Fitting an antibody to an Lcl C-terminal domain

How does an antibody hold a surface made largely of loops, where aromatic and aliphatic side chains lie among glycines and polar groups? It must cover the greasy parts without crowding them or stranding a polar atom away from water. That is the problem posed by this site on an Lcl C-terminal domain-containing protein from Betaproteobacteria.

The target sequence is: MVYDRAADLTWLIDWNAAAGSAFDDGSSAQDGRMSWASAMAWADALQWGGVDDWRLPTAVPCFGFGCQNSEIGRLWYEVLGNRAGLPAVNTEPFEHVAFAPYWTGTAQAGAPAQAWYFNTLGGSQNLLPLAAQAHAVAVRQGDVLSQVPEPPMAWLALAGLAITACASRRLRPAAQP

The starting antibody Fv is: VH: EVQLVESGGGLVQPKGSLKLSCAASGFIFSIFEMNWVRQAPGKGLEWVARIEDKTLDYVTYYADSVKDRFTISRDDSQSMLYLQMNNLKTEDTAMYYCVRDLGDYWGQGTSVTVSS VL: DIQMTQSPASLSASVGETVTITCRASGNIYKDLAWFQQKQGKSPQLLVYNANTLKDGVPSRFSGSGSGTQYSLKINSLQPEDFGSYYCQHLTFFPLTFGGGTKLEIK

Backbone model:
């Protein structure tokens, strides 16, 4: 898990975590691509790092490259420093990042109904019909390491608590929770 | 410098066929979705077709007026966009523009005239 | 399909005036609206996208606004080089329809 202090959001570190799950309903059960409904259900069912309040990231309506106000877009452009319309060069500390569309949890009514996606290939944001296939990553509000089951590293010196191997390292722009 | 250069326009009889090309340079073509937009003489702009990039399986979309007659395609290795136009009608007479993504770059256009 | 109603169809104004062109969508387009300028004999050029974001290099006298179904392009302190045709386009739902256009003539 990766904590973004400025946004007060915790991201799942593995950006292909749904691959091979029951929710991976794409053309291959191992590719991590799924319908919007399956991606929503995957994030809702996710239990990881002692928490169960995971969700898909949200989007602000914005078409094209350089959309920085959506949760993925802000992470991608502001935190990671990737450039619009160019291949991504900065994905650390995240693992197994696909350079392809990722669903957001933000849908829009219509015929057909659509949801916003962020394409990590070049940093574009757009709408897809809900039945299309895209990847998913999970986010939740707040720092997981502030939870009792996964105490912060600073607590090791004061309370003698063990740092759990299940807790992801904390990450923020420039690395501090 | 981003450049889009259309070619392949000309005069064609009704029910004829024509293939338009657009050569792209100055950017990584495979990242961007591409469109064709047309403009009949003295008229407004009409969106014709769009093709997604490889990460969206090259899905295509068409205006109703051209559906089943026109085929948009791309060759990412050559940075080329195509429009195959079949069963042409006089109302297809227009300047045809190659357009990147949301319209941030347009080619100069290639003229198509469908007339007996 | 989303219909784009653009007004006025034509407009005459003097250098230095402020003009406003409007575009109404038949349904919510979530600010997925672009404005284009086309000078006579030239290809269209993007001015504004996402309703209110100026493309780099576009003079600051141009501004876009709006939300939902109603959008506007404002040109402050009109210059001789601003004459031409203006088009809105929505980018939300296929087909990606344009407005009917506004011909701006300088008096």
């Amino acid at each position: 898990m990766v904590y973004d202090r400025a946004a007060d959001l915790t991201w799942l570190i593995d950006w292909n975590a749904a691959a091979g799950s029951a929710f991976d309903d794409g053309s291959s059960a191992q590719d991590g691509r799924m319908s919007w409904a399956s991606a929503m259900a995957w994030a809702d069912a996710l239990q990881w790092g002692g928490v169960d309040d995971w969700r898909l990231p949200t989007a602000v309506p914005c078409f094209g490259f350089g959309c920085q106000n959506s949760e993925i877009g802000r992470l991608w452009y502001e935190v990671l420093g990737n450039r619009a319309g160019l291949p991504a060069v900065n994905t650390e500390p995240f693992e197994h990042v696909a350079f392809a569309p990722y669903w957001t949890g933000t849908a829009q009514a219509g015929a057909p109904a659509q949801a916003w996606y962020f394409n990590t290939l070049g940093g574009s944001q757009n709408l897809l019909p809900l039945a299309a296939q895209a990847h998913a990553v999970a986010v939740r509000q707040g720092d997981v390491l502030s939870q009792v089951p996964e105490p912060p590293m600073a607590w090791l010196a004061l309370a003698g608590l063990a740092i759990t191997a299940c807790a992801s390292r904390r990450l923020r722009p420039a690395a501090q929770p | 410098e981003v450049q889009l250069v259309e070619s392949g326009g000309g005069l064609v009889q009704p029910k004829g066929s024509l293939k338009l090309s657009c050569a792209a340079s100055g950017f990584i073509f495979s990242i961007f979705e591409m469109n064709w937009v047309r403009q009949a003489p003295g008229k407004g702009l009409e969106w014709v077709a769009r093709i997604e990039d490889k990460t969206l399986d090259y899905v295509t979309y068409y205006a109703d007026s051209v559906k089943d007659r026109f085929t948009i395609s791309r060759d990412d290795s050559q940075s080329m966009l195509y429009l195959q136009m079949n069963n042409l009608k006089t109302e297809d007479t227009a300047m045809y523009y190659c357009v990147r993504d949301l319209g941030d770059y347009w080619g100069q256009g290639t003229s198509v005239t469908v007339s007996s | 399909d989303i219909q784009m109603t653009q007004s006025p169809a034509s407009l005459s104004a003097s250098v230095g005036e402020t003009v406003t062109i409007t575009c109404r969508a038949s349904g919510n387009i979530y600010k997925d609206l672009a404005w284009f300028q086309q000078k006579q004999g030239k290809s269209p050029q993007l001015l504004v996208y996402n309703a209110n974001t100026l493309k780099d290099g576009v003079p600051s006298r141009f501004s876009g606004s709006g939300s939902g179904t109603q959008y506007s392009l404002k040109i402050n302190s009109l210059q001789p080089e601003d004459f031409g045709s203006y088009y809105c386009q929505h980018l939300t739902f296929f087909p990606l329809t344009f407005g009917g256009g506004t011909k701006l003539e300088i008096k």

HC and LC mark the binder's heavy and light chains, numbered sequentially along each chain shown; residues without either label belong to the target. Nothing here is measured, as the structures and all changes in binding come from computation. Each mutant is built on the running best, initially the starting design, and compared with it.

What happens with HC p.Phe32Ser in CDR-H1 and HC p.Arg50Leu in CDR-H2?

Prediction: Computed binding goes down sharply. Beforehand, HC Phe32 lies against Phe65 and Gly85, while HC Arg50 only grazes Asn126. Serine cannot supply a ring's broad nonpolar face, which may matter, but the mutant has no reliable modelled placement, so its contacts cannot be read. Neither edit is kept.

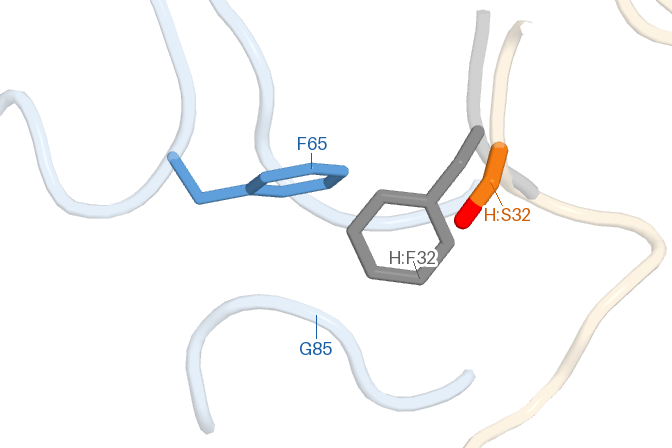
HC p.Phe32Ser near Phe65 and Gly85, with the old side chain gray, the new one orange and target residues blue. These views use one predicted model apiece and draw its polar contacts as dashes; the text counts only contacts that most of the models share.

How does HC p.Phe32Leu fare alongside LC p.Tyr30Phe in CDR-L1?

Prediction: The mutant is predicted to bind far more weakly and is dropped. Leucine keeps HC position 32 hydrophobic but gives up the flat ring. LC Tyr30, which rests against Gln108, loses only its hydroxyl. With the resulting complex too uncertain to interpret, neither change can be singled out.

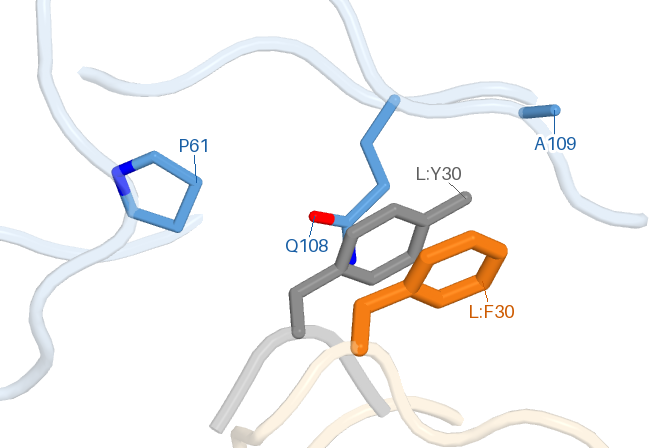
LC p.Tyr30Phe with Pro61, Gln108 and Ala109.

What about HC p.Phe32Met with HC p.Asp101Ser in CDR-H3?

Prediction: Predicted affinity decreases steeply. Methionine offers a flexible chain in place of the ring beside Phe65 and Gly85, and serine removes a charge that only skirts Gly64 and Phe65. No dependable arrangement emerges, and the starting design stays.

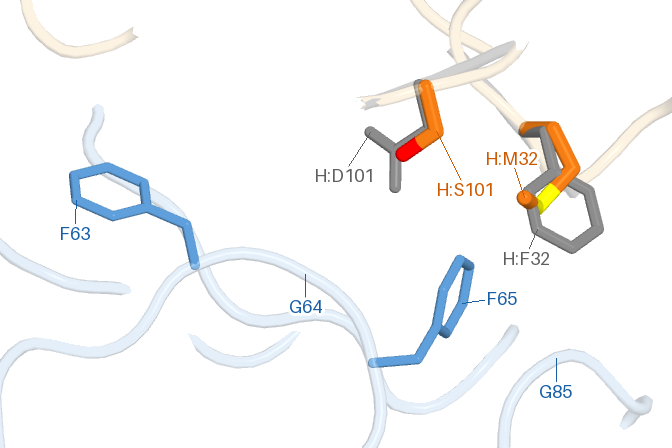
HC p.Phe32Met and HC p.Asp101Ser with Phe63, Gly64, Phe65 and Gly85.

What follows from HC p.Leu102His in CDR-H3 and LC p.Tyr30Trp?

Prediction: Computed binding is essentially unchanged. HC Leu102 sits against Phe63, whereas histidine merely brushes Gly64. LC Trp30 meets Gln108 just as tyrosine does. Both positions seem tolerant, although opposing effects could cancel. The edits are not carried forward.

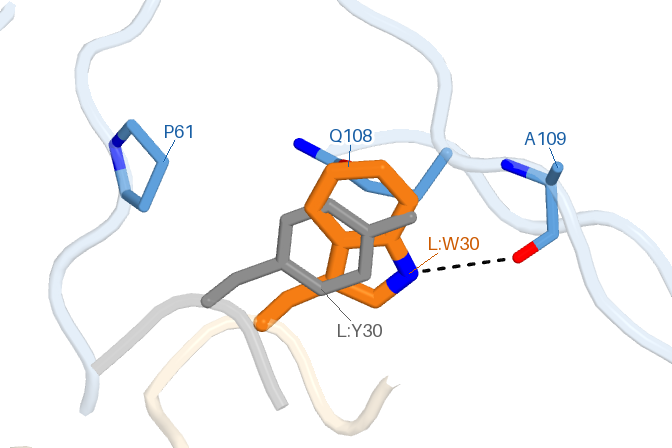
LC p.Tyr30Trp with Pro61, Gln108 and Ala109.

How do HC p.Ile28Tyr in CDR-H1 and LC p.Asp32Asn in CDR-L1 affect the design?

Prediction: The mutant is predicted to bind more tightly and becomes the running best. HC Ile28 reaches Pro87, but tyrosine covers Leu86 too, plausibly burying more nonpolar surface. LC position 32 stays against Phe63, where a neutral amide may cost less to shield from water than a carboxylate. Either edit could supply the gain.

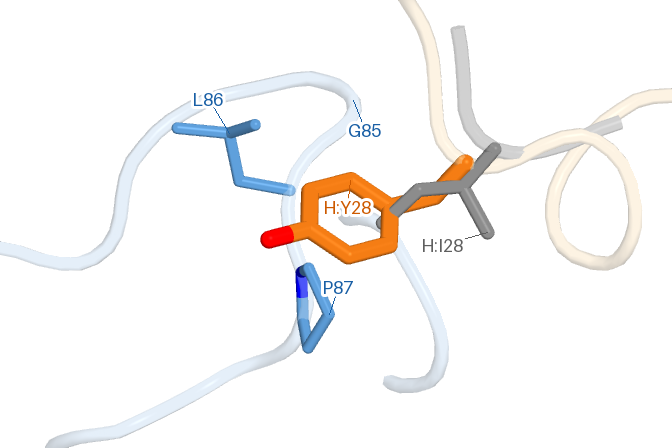
HC p.Ile28Tyr with Gly85, Leu86 and Pro87.

On this background, what comes of HC p.Phe32Met with LC p.Tyr30Phe?

Prediction: The pair is computed to be unfavorable and is set aside. HC Met32 retains Phe65 but loses Gly85, and neighboring HC Ile31 lets go of Phe65, Pro87 and Gly122. LC Phe30 keeps Gln108 but lacks the hydrogen bond that tyrosine makes to the Ala109 backbone in the running best. The losses at HC Ile31 suggest that the ring next door helps seat the loop.

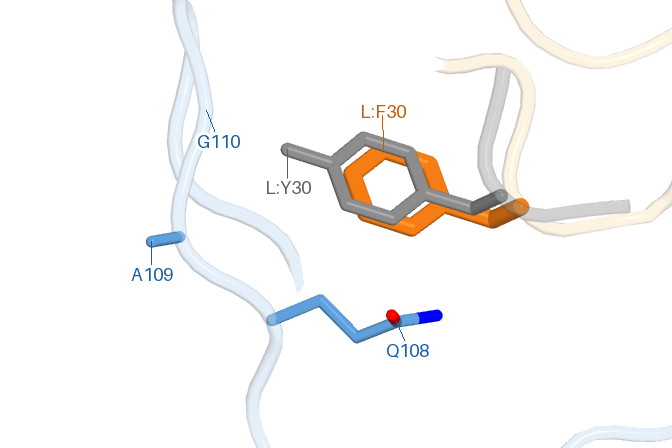
LC p.Tyr30Phe with Gln108, Ala109 and Gly110.

Where do HC p.Thr55Leu in CDR-H2 and the framework edit LC p.Tyr49Met lead?

Prediction: Computed binding falls a long way, and both are discarded. HC Thr55 nestles among Ala100, Pro101 and Leu121 while hydrogen bonding to Asn119. Leucine is bulkier and has no hydroxyl, a likely mismatch here. LC Tyr49 has only glancing contact with Phe63, but it may share the blame, and the mutant's placement is unresolved.

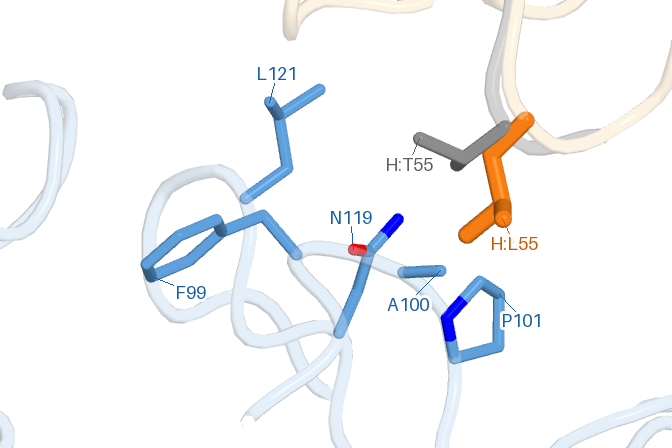
HC p.Thr55Leu, laid onto the earlier design's pose, with Phe99, Ala100, Pro101, Asn119 and Leu121.

What is the effect of HC p.Leu102Gln with LC p.Thr53Asn in CDR-L2?

Prediction: Predicted affinity increases, making this the running best. By this stage HC Leu102 only skims Phe63 and Gly64, and glutamine does the same. LC position 53 has no lasting contact with the target before or after. The contacts do not explain the gain.

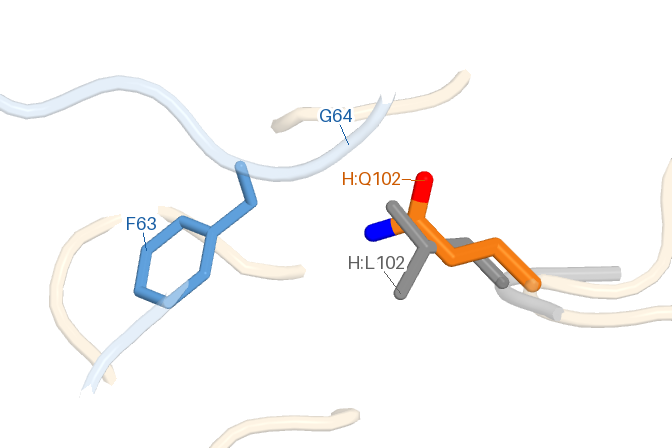
HC p.Leu102Gln with Phe63 and Gly64.

What do HC p.Leu56Tyr in CDR-H2 and LC p.Asn32Val do together?

Prediction: They are computed to be strongly unfavorable and are not kept. HC Leu56 touches Pro101 and Leu128; tyrosine holds Leu128 but trades Pro101 for Ala132. LC Val32 keeps Phe63 and adds Trp116. Elsewhere, LC Asn50 gains Cys62, LC Leu91 gains Phe63 and LC Phe93 gains Gly110. These additions may reflect a shifted fit, and they show that more contact need not mean tighter predicted binding.

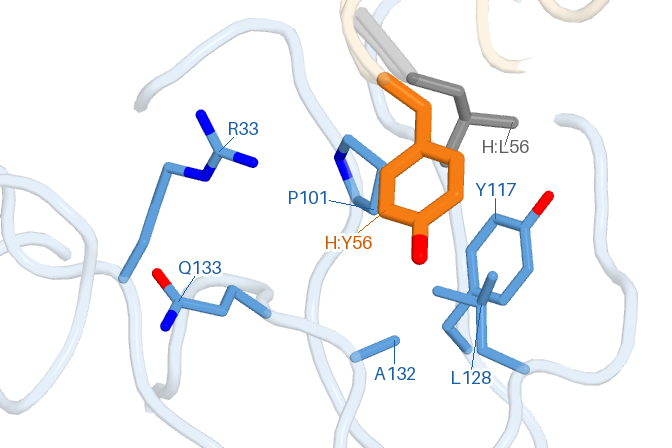
HC p.Leu56Tyr with Arg33, Pro101, Tyr117, Leu128, Ala132 and Gln133.

How does the design respond to HC p.Asp53Thr in CDR-H2 and LC p.Phe93Leu in CDR-L3?

Prediction: It is predicted to bind much more weakly, so the running best stands. HC Asp53 lightly touches Asn119 and Leu121, and threonine keeps only the former. LC position 93 remains at the fringe of Gln114. However, HC Ile31 loses Phe65 and Pro87, suggesting that a peripheral edit can disturb contacts in another loop.

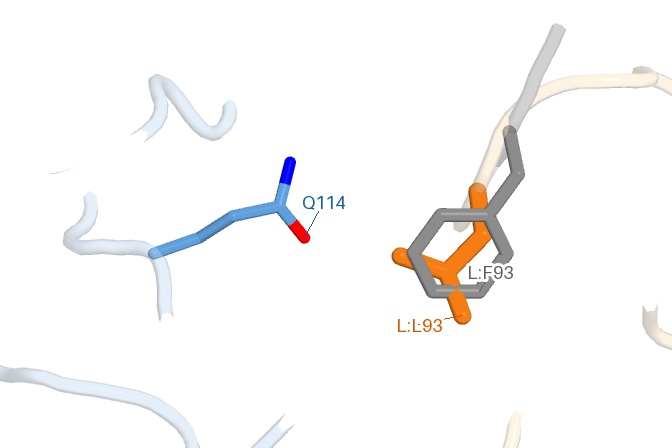
LC p.Phe93Leu with Gln114.

What happens when HC p.Tyr28Met accompanies LC p.Phe93Ser?

Prediction: Computed binding drops heavily, and the pair is left behind. The edits remove one ring spanning Leu86 and Pro87 and another just brushing Gln114. The first looks the greater loss, but the mutant cannot be placed reliably, and the second ring could have a structural role.

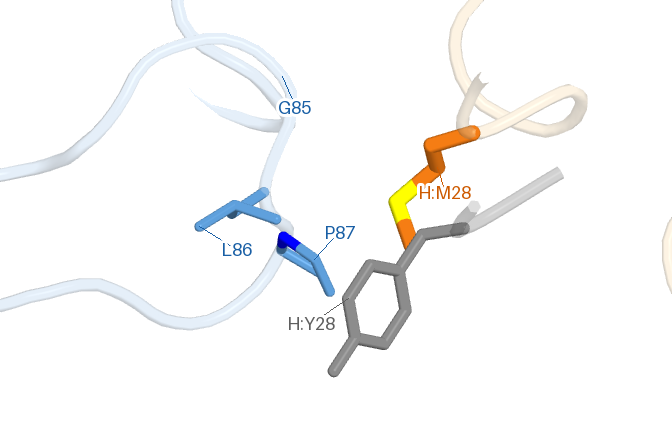
HC p.Tyr28Met with Gly85, Leu86 and Pro87.

What about HC p.Leu56Met with LC p.Asn50Thr in CDR-L2?

Prediction: A large decrease in predicted affinity rules out this pair. LC Asn50 lies against Phe63 and hydrogen bonds to its backbone, which the shorter threonine may be unable to reach. Methionine replaces the branched side chain against Pro101 and Leu128. The modelled complex is too doubtful to confirm either explanation.

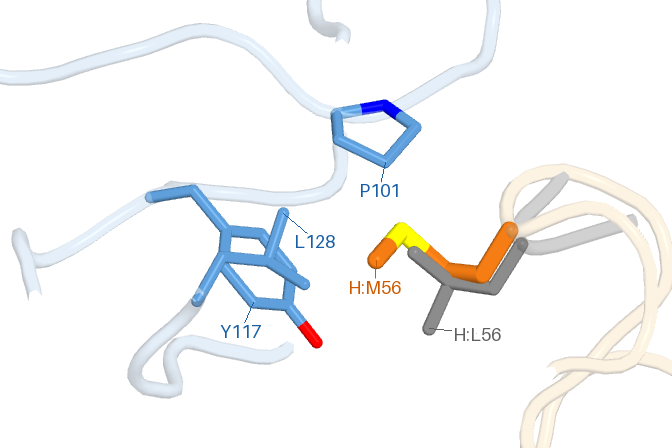
HC p.Leu56Met with Pro101, Tyr117 and Leu128.

How do HC p.Glu52Asp in CDR-H2 and LC p.Tyr30Leu fare?

Prediction: Computed binding goes up, and this mutant takes over as the running best. LC Leu30 retains Gln108 and also meets Phe63, a natural partner for a nonpolar branch. HC position 52 makes no persistent target contact in either form, yet nearby HC Leu56 gains Tyr117. Shortening the acid may let that loop settle, although the two edits are not separated.

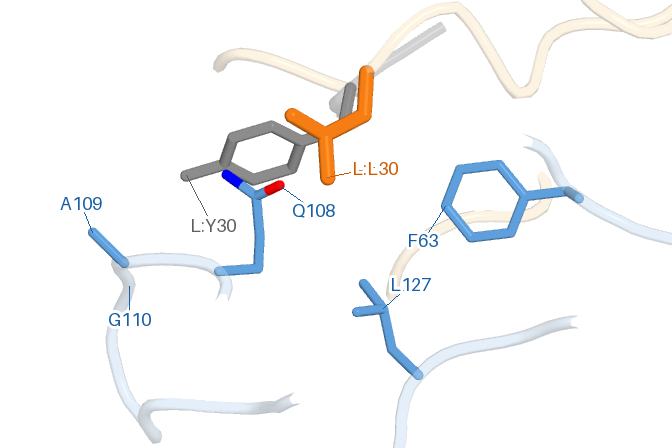
LC p.Tyr30Leu with Phe63, Gln108, Ala109, Gly110 and Leu127.

What results from HC p.Ile31Tyr in CDR-H1 and LC p.Thr92Ile in CDR-L3?

Prediction: The mutant is predicted to bind more weakly and is not adopted. HC Ile31 fits among Phe65, Gly85, Leu86, Pro87, Leu121 and Gly122; tyrosine keeps these except Phe65. LC Ile92 firms up threonine's faint contact with Phe63, but HC Leu56 loses Tyr117. Perhaps the ring is too bulky for isoleucine's niche.

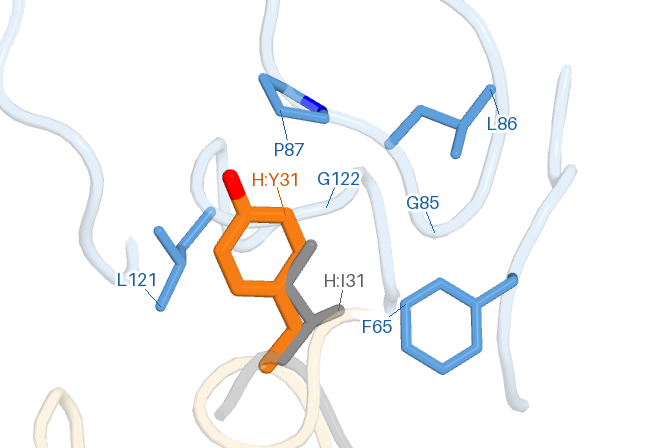
HC p.Ile31Tyr with Phe65, Gly85, Leu86, Pro87, Leu121 and Gly122.

What if HC p.Phe32Val is combined with HC p.Leu56Met?

Prediction: Predicted affinity decreases greatly, and neither edit stays. HC Val32 keeps Phe65 without reaching Gly85, and HC Ile31 again loses Phe65, Pro87 and Gly122. HC Met56 holds Pro101 and Leu128 but misses Tyr117. Both replacements are hydrophobic, so shape appears to matter as well.

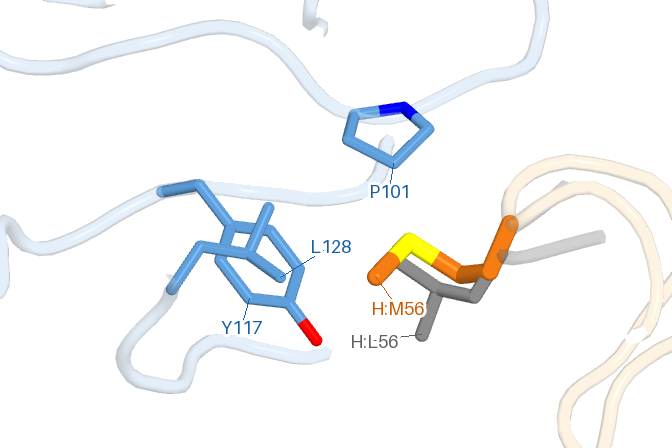
HC p.Leu56Met with Pro101, Tyr117 and Leu128.

What comes of HC p.Phe32Leu with its neighbor HC p.Glu33Gln?

Prediction: The combination is computed to be highly unfavorable and is dropped. HC Gln33 loses glutamate's slight contact with Tyr117. HC Leu32 keeps Phe65 but not Gly85, and HC Ile31 gives up Phe65, Pro87 and Gly122. The same pattern with methionine, valine and leucine implicates the missing ring, though it is never removed alone.

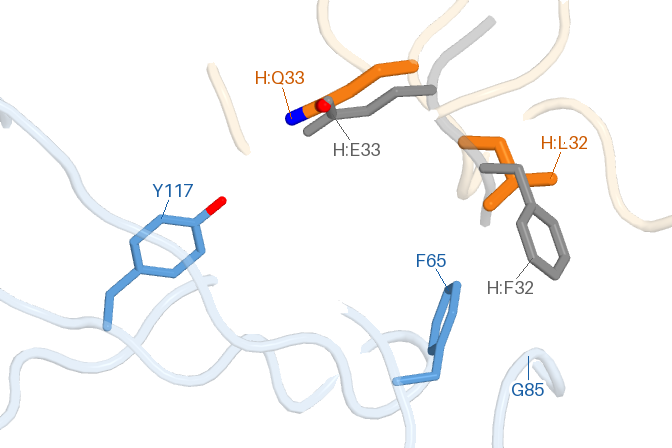
HC p.Phe32Leu and HC p.Glu33Gln with Phe65, Gly85 and Tyr117.

The best design overall carries HC p.Ile28Tyr, p.Glu52Asp and p.Leu102Gln, with LC p.Tyr30Leu, p.Asp32Asn and p.Thr53Asn. It is predicted to bind far more tightly than the starting design, and its interface is modelled with confidence.

Its sequence is: VH: EVQLVESGGGLVQPKGSLKLSCAASGFYFSIFEMNWVRQAPGKGLEWVARIDDKTLDYVTYYADSVKDRFTISRDDSQSMLYLQMNNLKTEDTAMYYCVRDQGDYWGQGTSVTVSS VL: DIQMTQSPASLSASVGETVTITCRASGNILKNLAWFQQKQGKSPQLLVYNANNLKDGVPSRFSGSGSGTQYSLKINSLQPEDFGSYYCQHLTFFPLTFGGGTKLEIK

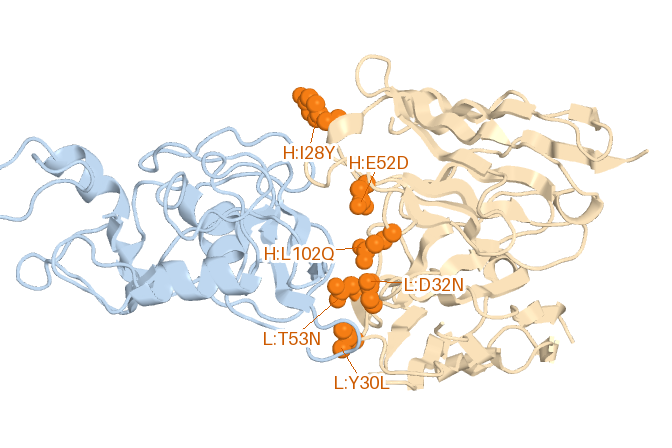
The whole final complex, with the target pale blue, the binder pale orange and side chains that differ from the start as orange spheres.

So what does this target want from a binder? In CDR-H1, the predictions favor closely fitted hydrophobic shapes: tyrosine at HC 28 over Leu86 and Pro87, isoleucine at HC 31 between that loop and Phe65, Leu121 and Gly122, and phenylalanine at HC 32 against Phe65 and Gly85.

In CDR-H2, they favor HC Asp53 beside Leu121, a small hydrogen-bonding threonine at HC 55 facing Asn119, and leucine at HC 56 against Pro101, Tyr117 and Leu128. HC Asp57 forms a salt bridge with Arg33, though no edit tests its value. Around Phe63, they favor neutral side chains: leucine at LC 30, asparagine at LC 32, and asparagine at LC 50 with its hydrogen bond to the target backbone.

Because the edits come in pairs, each preference is an inference. With that caution, the predictions argue against removing the ring at HC 32, putting larger or more flexible side chains at HC 31, 55 or 56, and adding contacts at the edges at the expense of the fit of these heavy-chain loops.